Side-chain swaps in a nanobody directed at nicotinate-nucleotide adenylyltransferase

The target is a probable nicotinate-nucleotide adenylyltransferase from Actinomycetota, with the sequence: MSLRGSRRFMQPRMRGCRREPRSPGSLPSVSERVGIFGGTFDPIHSAHIAAAKAVRNTLELDRVLLIPAGDPWQKSGRVVADAQARLEMARLAVSGMAGLEVSDIEVLSSEPSITADTLEALAEEGRDLFLILGADAVANMPSWRRLDETRELATIVVVEREGESCVPPGDGWSVEHIKMERFDVSSSLIRERLRQGLPIDGLVPAPTAHYIQEHGLYTQPQ

The starting nanobody, numbered sequentially rather than by an antibody scheme, is: EVQLVESGGGVVQPGRSLRLSCAASGFTLDDYIMHWVRQAPGKGLEWIGNIARNGYTVYNPSLKSLVTISRDDSTNTLYLQMNSLRAEDTAIYYCARDATARPFSFEPDLAYWGKGTLVTVSS

A model of the two together, with the target as the first chain:
Amino acid sequence: MSLRGSRRFMQPRMRGCRREPRSPGSLPSVSERVGIFGGTFDPIHSAHIAAAKAVRNTLELDRVLLIPAGDPWQKSGRVVADAQARLEMARLAVSGMAGLEVSDIEVLSSEPSITADTLEALAEEGRDLFLILGADAVANMPSWRRLDETRELATIVVVEREGESCVPPGDGWSVEHIKMERFDVSSSLIRERLRQGLPIDGLVPAPTAHYIQEHGLYTQPQ
Amino acid sequence: EVQLVESGGGVVQPGRSLRLSCAASGFTLDDYIMHWVRQAPGKGLEWIGNIARNGYTVYNPSLKSLVTISRDDSTNTLYLQMNSLRAEDTAIYYCARDATARPFSFEPDLAYWGKGTLVTVSS
């Protein structure tokens, strides 16, 4: 319900009585358009990058923030690489790519990640947020907490990969649809290949592959 | 330690129903999105569906009319009900825990798997 934890320096409470823009040119012509691309990124891979680029280019976003998941669900399970390693791999993967950036906002949080909290922390006047989801994630949206708040904070971008069908988010959501080709890569595939000592060239950006190799990640049985 | 143990597989006649169980230990099922996945002989993995923290379920559209996922939080056990079984439903059935409980995940990341239970639908 309320905002929690160490990130309470934003002023979301004034949103209860929604202020309509009154200045005709103060927001639309200069609004920053920011894509929000969350995931475990364990590790980040070429399909993640392709989706981020496709969305940024198609919707003409100023940037896309990749947001690796943080604590605390990692304490009770096995995300194989720790949050700092996943953060660094993501930063390496997008290094030199215009308009793709990584945010540590969820890695720095001491509380479980909730979509509305992340969006509230990123929200500010003059910024339009675009939450980037695959079809599977959209299908699970009814299970999210604080859906009404999320609906007010962001446009949903549904990325439909070749051969997927998507259940729409429902009435009241602002939605954009992006089609892209299917890539035959997943974090699970990469982890399994590394456990077997198989190459991963082409499945992740080269700097990320070097980091994985240098730190011996994903080589142990689960 | 996180463990997932599937049970309830075996040989079953076509047209019959079968309920599989997945006993979870080391974590609480209702904190995670839990999945059922199967692999027929010589085939790739096929996602069956999931159940989210609040009990909401999502199914593979091609299987939706044949399966129901549920859980019992008091026994920390996940279930897969399968109806009107066909020979093509012969597979090893796995339960898996999604690595991300967070809604932002662009796609599922199934980090923890059980060993599977074999279902054979005899013709």

Every structure and every judgement of binding here comes from prediction, and none from measurement.

The first trial makes three swaps in the starting binder, which serves as the parent sequence until a variant surpasses it: p.Asn50Leu and p.Val58Trp in CDR2, and p.Phe104Asn in CDR3. Asn50 hydrogen-bonds to the target's Asn140, Val58 rests against its Ala139, and Phe104 lies among its Ile36, Gly38, Glu106, Thr115, Thr118 and Leu131. Carrying these swaps, the binder is predicted to be greatly impaired in binding relative to the parent sequence, and they are discarded. The variant cannot be placed reliably on the target. A lost hydrogen bond, a bulky indole or a small amide in a largely nonpolar pocket could each be responsible, and the trial does not separate them.

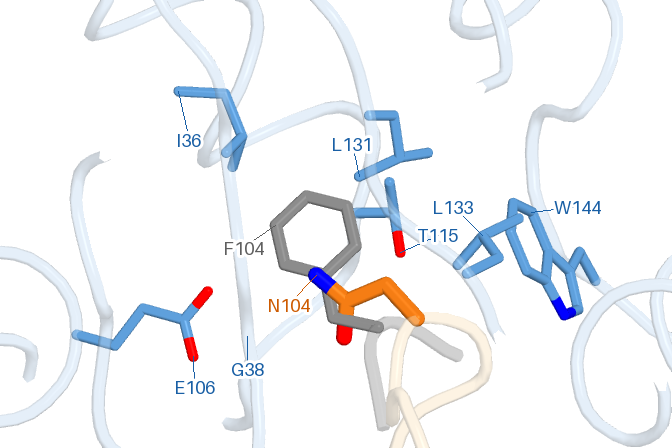
The p.Phe104Asn swap among target residues including Ile36, Thr115 and Leu131, with the old side chain in gray, the new one in orange and the target's residues in blue. These views use one predicted model apiece and draw its polar contacts as dashes; the text follows the consensus of the predictions, so the two can differ.

The second trial tests p.Thr100Ser in CDR3, where the threonine has no persistent contact with the target. Binding holds steady, according to the model, and the threonine stays. The serine grazes the target's Gln74 and the binder shifts, so that its Leu110 gains a backbone hydrogen bond to target Ser188 while its Pro103 leaves target Thr115. These small changes may offset one another.

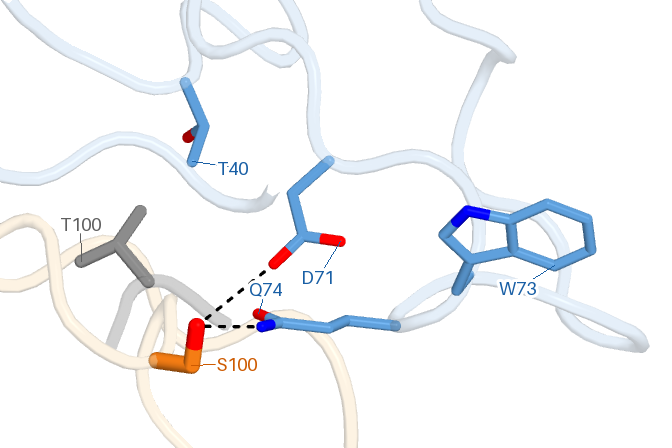
The p.Thr100Ser swap with the target's Thr40, Asp71, Trp73 and Gln74.

The third trial introduces p.Leu110Phe at a CDR3 position that only brushes the target's Ser188 and Arg191. Predicted binding deteriorates, and the swap is dropped. The phenylalanine makes only glancing contact with target Arg191, so the larger ring finds little to bury itself against. Elsewhere the binder gains contacts, including hydrogen bonds from Asp109 to target Ser188 and from Tyr112 to target Ser76, which leaves the decline unexplained.

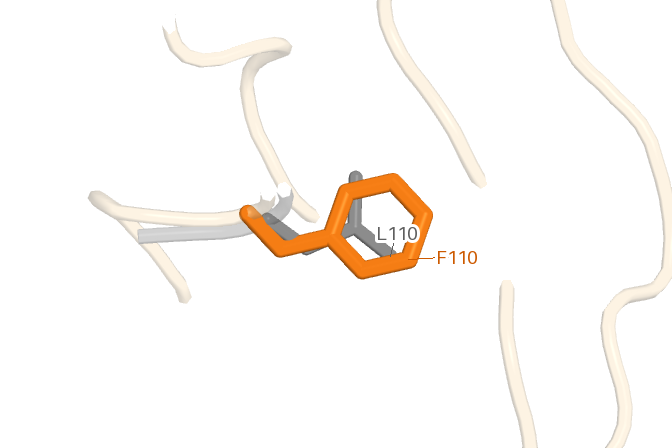
The p.Leu110Phe swap, with no target residue near enough to be drawn.

The fourth trial makes p.Phe106Asp in CDR3. The phenylalanine sits against the target's Phe37, Ala51, Ile132, Leu133, Gly134 and Val159, mostly strand residues, and its backbone hydrogen-bonds to the backbone of target Gly38 and Gly134. The modelled interface after this swap is far less stable, and the parent sequence stands. No dependable binding arrangement emerges. The likely reason is that aspartate removes a broad hydrophobic surface and brings a charge that is costly to strip of water in such nonpolar surroundings.

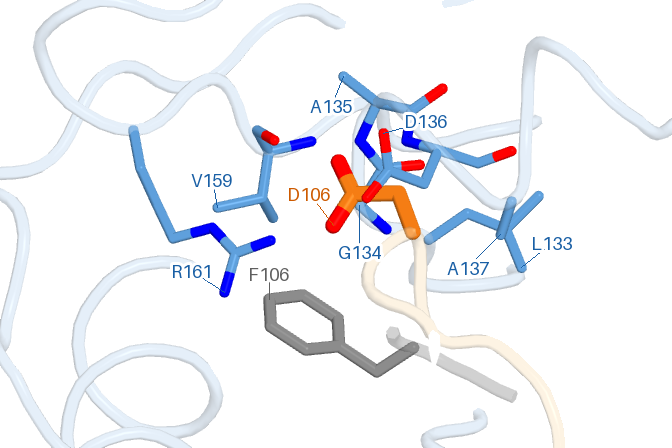
The p.Phe106Asp variant laid onto the pose of the parent sequence, near target residues including Leu133, Gly134 and Val159.

The fifth trial combines p.Arg53Ser and p.Val58Lys in CDR2 with p.Leu110Val in CDR3. Arg53 lies near the like charge of the target's Arg145, Val58 meets its Ala139, and Leu110 skims its Ser188 and Arg191. With all three, the binder is expected to be severely impaired in binding, and none is kept. Its position on the target becomes uncertain. Lysine may suit the small nonpolar contact at target Ala139 poorly, as tryptophan may in the first trial, but neither trial changes Val58 alone.

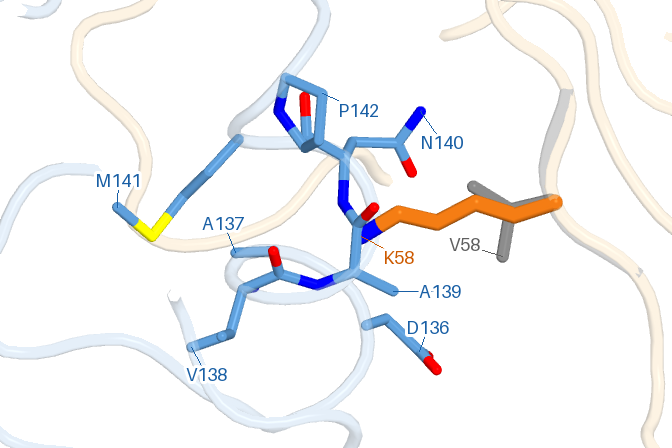
The p.Val58Lys swap, with the variant laid onto the pose of the parent sequence, beside target residues Asp136 to Pro142.

The sixth trial tries p.Asn50Thr, replacing the CDR2 amide that hydrogen-bonds to the target's Asn140. Binding drops steeply in the model, so asparagine remains. The variant has no trustworthy placement from which to read contacts. Threonine is polar, but it is shorter and branches near the backbone, and it probably cannot reproduce the bond. Since a change here is enough on its own, the loss in the first trial cannot simply be assigned to the binder's position 104.

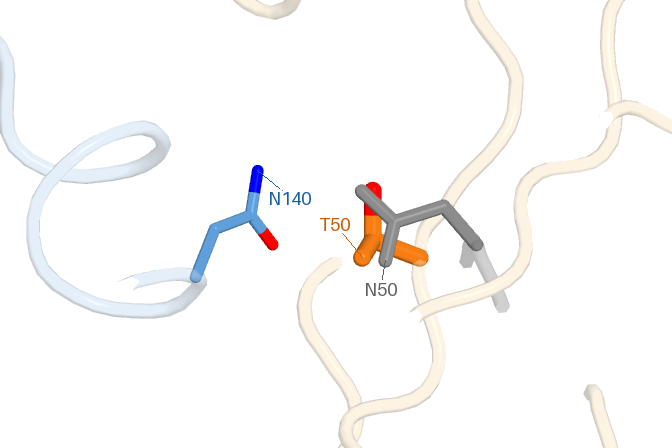
The p.Asn50Thr swap with the target's Asn140.

The seventh trial makes p.Arg102Asn in CDR3, where the arginine lies against the target's Ala69 and Trp73 and forms a salt bridge with its Glu106. Predicted binding improves, and this variant becomes the parent sequence. The asparagine only lightly touches target Ala69, Glu106 and Ser113. Elsewhere, the binder's Val2 meets target Ser76, its Tyr56 meets target Ser143, and its Pro103 trades contact with target Thr115 for a backbone hydrogen bond to target Trp144. A shorter side chain may let the loop settle more favorably, which would outweigh the lost salt bridge.

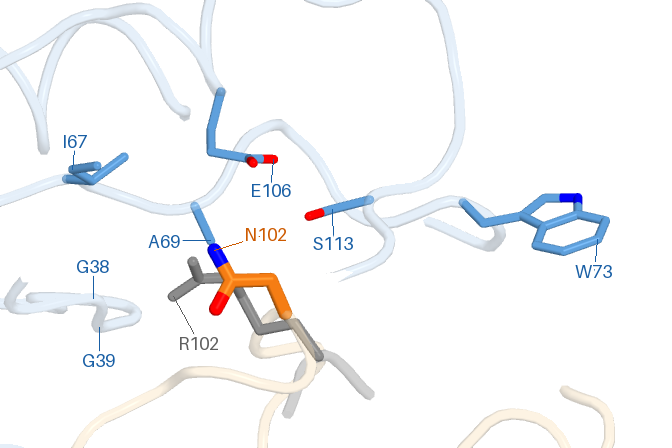
The p.Arg102Asn swap with target residues including Ala69, Trp73, Glu106 and Ser113.

The eighth trial introduces p.Pro103Glu at the next CDR3 position, where proline rests on the target's Trp144 and makes a backbone hydrogen bond to it. The interface after the swap is predicted to be more stable, and Glu103 joins Asn102 in the parent sequence. The glutamate keeps both interactions and adds hydrogen bonds to the side chain of target Thr115 and to the backbone of target Thr115 and Arg145. A few contacts lapse, among them those of binder Val2 with target Ser76 and binder Arg53 with target Arg145. The gain probably arises because a carboxylate can accept hydrogen bonds from backbone amides and a hydroxyl, which a proline ring cannot.

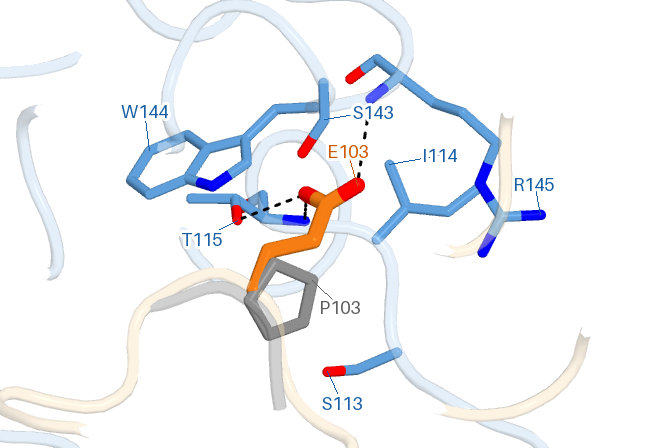
The p.Pro103Glu swap with target residues including Thr115, Trp144 and Arg145.

The ninth trial makes p.Asn102Leu, replacing the asparagine that sits loosely by the target's Ala69, Glu106 and Ser113. Carrying leucine, the binder is essentially unchanged in computed binding, and the parent sequence keeps asparagine. The leucine fits more closely, against target Gly38, Gly39, Ala69 and Glu106, yet this brings no clear advantage. The site appears to accept a medium-sized neutral side chain, whether polar or not.

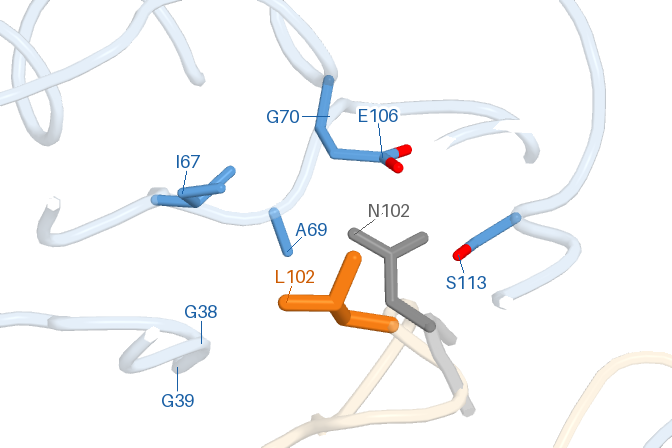
The p.Asn102Leu swap with target residues including Gly38, Gly39, Ala69 and Glu106.

The tenth trial tries p.Asn102Leu again, together with p.Leu29Phe in CDR1 and p.Asp98Glu in CDR3. Neither Leu29 nor Asp98 contacts the target consistently, while Asn102 has the light contacts just described. Binding rises, according to the model, and all three swaps pass into the parent sequence. Leu102 lies against target Gly38, Ala69 and Glu106, whereas Phe29 and Glu98 still make no lasting contact. The binder's Ala99, Thr100 and Tyr112 now meet target Thr40, Ala69 and Val79, respectively. Because the leucine alone makes little difference, one or both of the other swaps presumably contribute, perhaps by adjusting the shape of CDR3, although their shares cannot be separated.

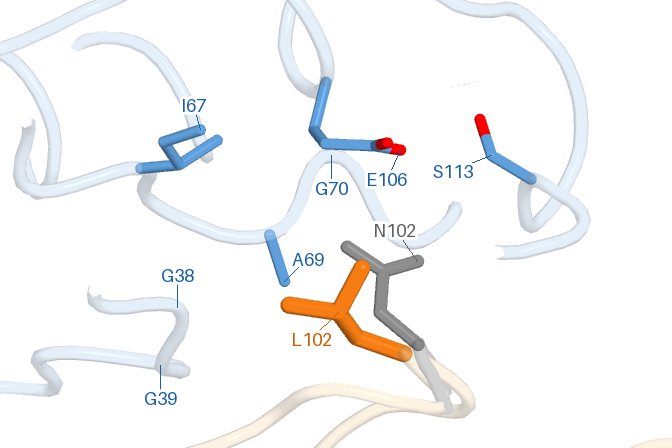
The p.Asn102Leu swap in the tenth trial, with target residues including Gly38, Ala69 and Glu106.

The eleventh trial makes p.Asn54His in CDR2, where the asparagine leans on the target's Ser143. Predicted binding remains comparable, and the swap is not adopted. The histidine has no regular partner on the target. The binder's Tyr56 gains a hydrogen bond to the backbone of target Ala139, while its Glu107 loses one to target His48. Either these changes balance or the contact made by Asn54 is worth little.

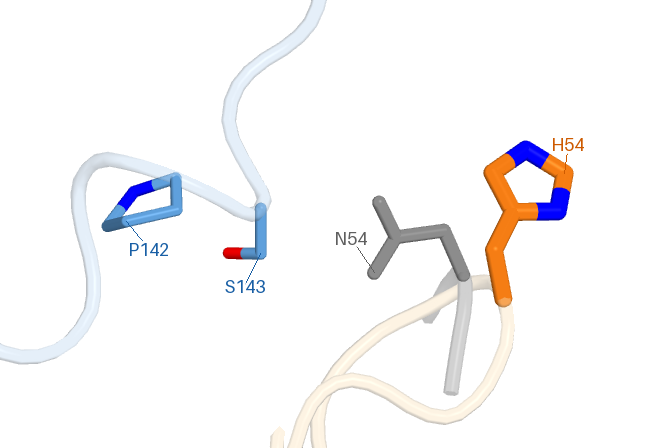
The p.Asn54His swap with the target's Pro142 and Ser143.

The twelfth trial, p.Asn54Phe, replaces the same asparagine beside the target's Ser143. The modelled interface is about as stable as before, and the parent sequence is retained. The ring only grazes that serine, and binder Tyr56 again bonds to the backbone of target Ala139. That two different rings make so little difference suggests a peripheral position with room to spare.

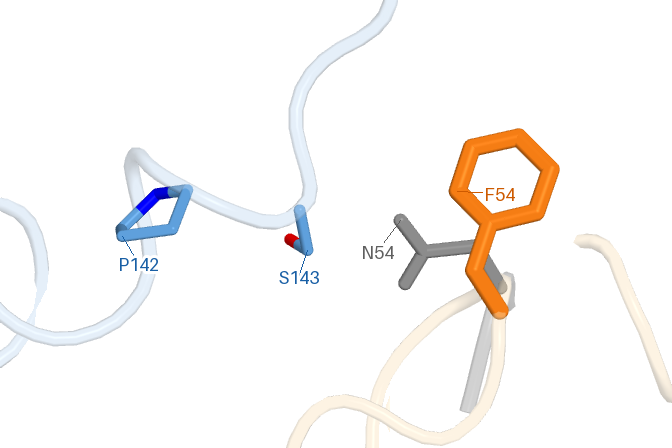
The p.Asn54Phe swap with the target's Pro142 and Ser143.

The thirteenth trial combines p.Tyr32Lys in CDR1, p.Asn54Leu in CDR2 and p.Glu103Ile in CDR3. Tyr32 brushes the target's Asp71, Asn54 rests on its Ser143, and Glu103 hydrogen-bonds with its Thr115, Trp144 and Arg145. Carrying these swaps, the binder is predicted to be greatly impaired in binding, and they are set aside. Lys32 and Leu54 make no sustained contact, and Ile103 still lies against target Trp144 but forms none of the hydrogen bonds. The binder's Ala99, Phe104 and Tyr112 also lose touch with target Thr40, Trp144 and Val79, respectively. Given the tolerance of position 54, the missing carboxylate is the likeliest cause, though the other swaps cannot be cleared.

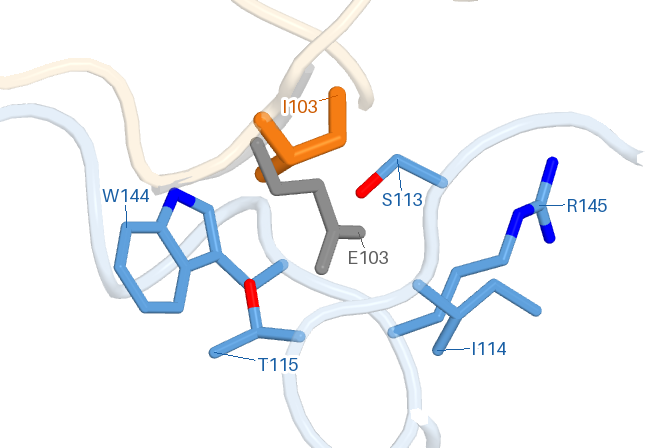
The p.Glu103Ile swap with target residues including Thr115, Trp144 and Arg145.

The fourteenth trial tries p.Ala99Leu in CDR3, where the alanine sits against the target's Thr40. Binding drops in the model, and alanine is kept. The leucine retains that contact, reaches target Asp42 and makes a backbone hydrogen bond to target Gln74, while binder Asp109 bonds to target Thr40 and leaves the like charge of target Asp42. These apparently favorable contacts do not account for the result. Crowding of the loop by a larger nonpolar group in a polar spot is one possibility.

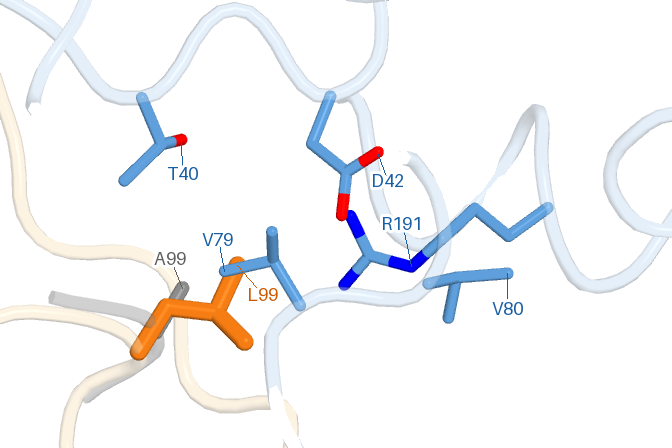
The p.Ala99Leu swap with target residues including Thr40, Asp42 and Val79.

The fifteenth trial makes p.Tyr56Phe in CDR2, where the tyrosine lies along the target's Pro142 and Ser143. Computed binding remains comparable, and the parent sequence keeps tyrosine. Phenylalanine covers the same residues, which suggests that the ring provides the contact and the hydroxyl is dispensable.

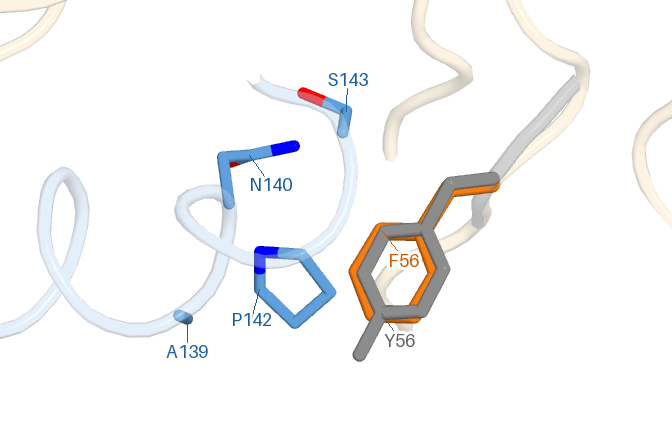
The p.Tyr56Phe swap with the target's Ala139, Asn140, Pro142 and Ser143.

The best design overall is that of the tenth trial, which differs from the start by p.Leu29Phe, p.Asp98Glu, p.Arg102Leu and p.Pro103Glu. It is predicted to bind far better than the starting nanobody, and its interface is modelled with confidence.

Its sequence is: EVQLVESGGGVVQPGRSLRLSCAASGFTFDDYIMHWVRQAPGKGLEWIGNIARNGYTVYNPSLKSLVTISRDDSTNTLYLQMNSLRAEDTAIYYCAREATALEFSFEPDLAYWGKGTLVTVSS

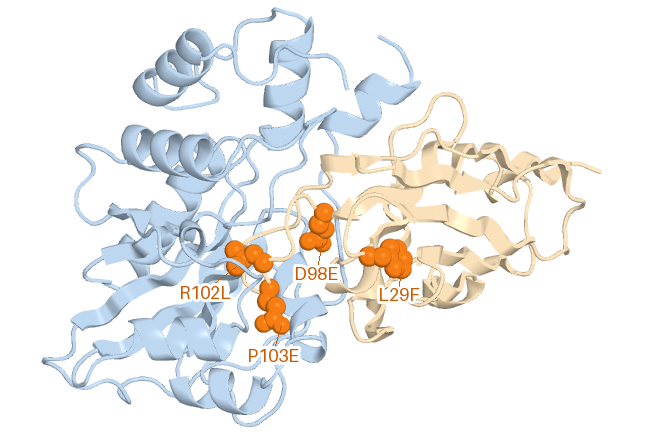
The whole final complex, with the target in pale blue, the binder in pale orange and the side chains that differ from the start as orange spheres.

Against this target, the predictions favor a binder whose CDR3 sets aromatic rings against the largely nonpolar strand residues. The case for Phe106 rests on a single swap, and that for Phe104 on its extensive packing and a combined trial. Beside them, the predictions favor glutamate at position 103, bonding to target Thr115 and the Trp144–Arg145 loop, and a medium-sized neutral residue such as asparagine or leucine over arginine at 102. Phe29 and Glu98, tested only together with Leu102, may help indirectly. The binder's Glu107 and Asp109 form salt bridges with target Arg161 and Arg191, although no trial tests their worth. In CDR2, the predictions favor keeping Asn50 for its bond to target Asn140, while position 56 accepts tyrosine or phenylalanine and position 54 is permissive.

The same predictions argue against aspartate at binder position 106, threonine at 50, and the added bulk of leucine at 99 or phenylalanine at 110. Less certainly, because the evidence comes from combined swaps, they also disfavor a large or charged residue at 58, a small polar one at 104 and a nonpolar one at 103.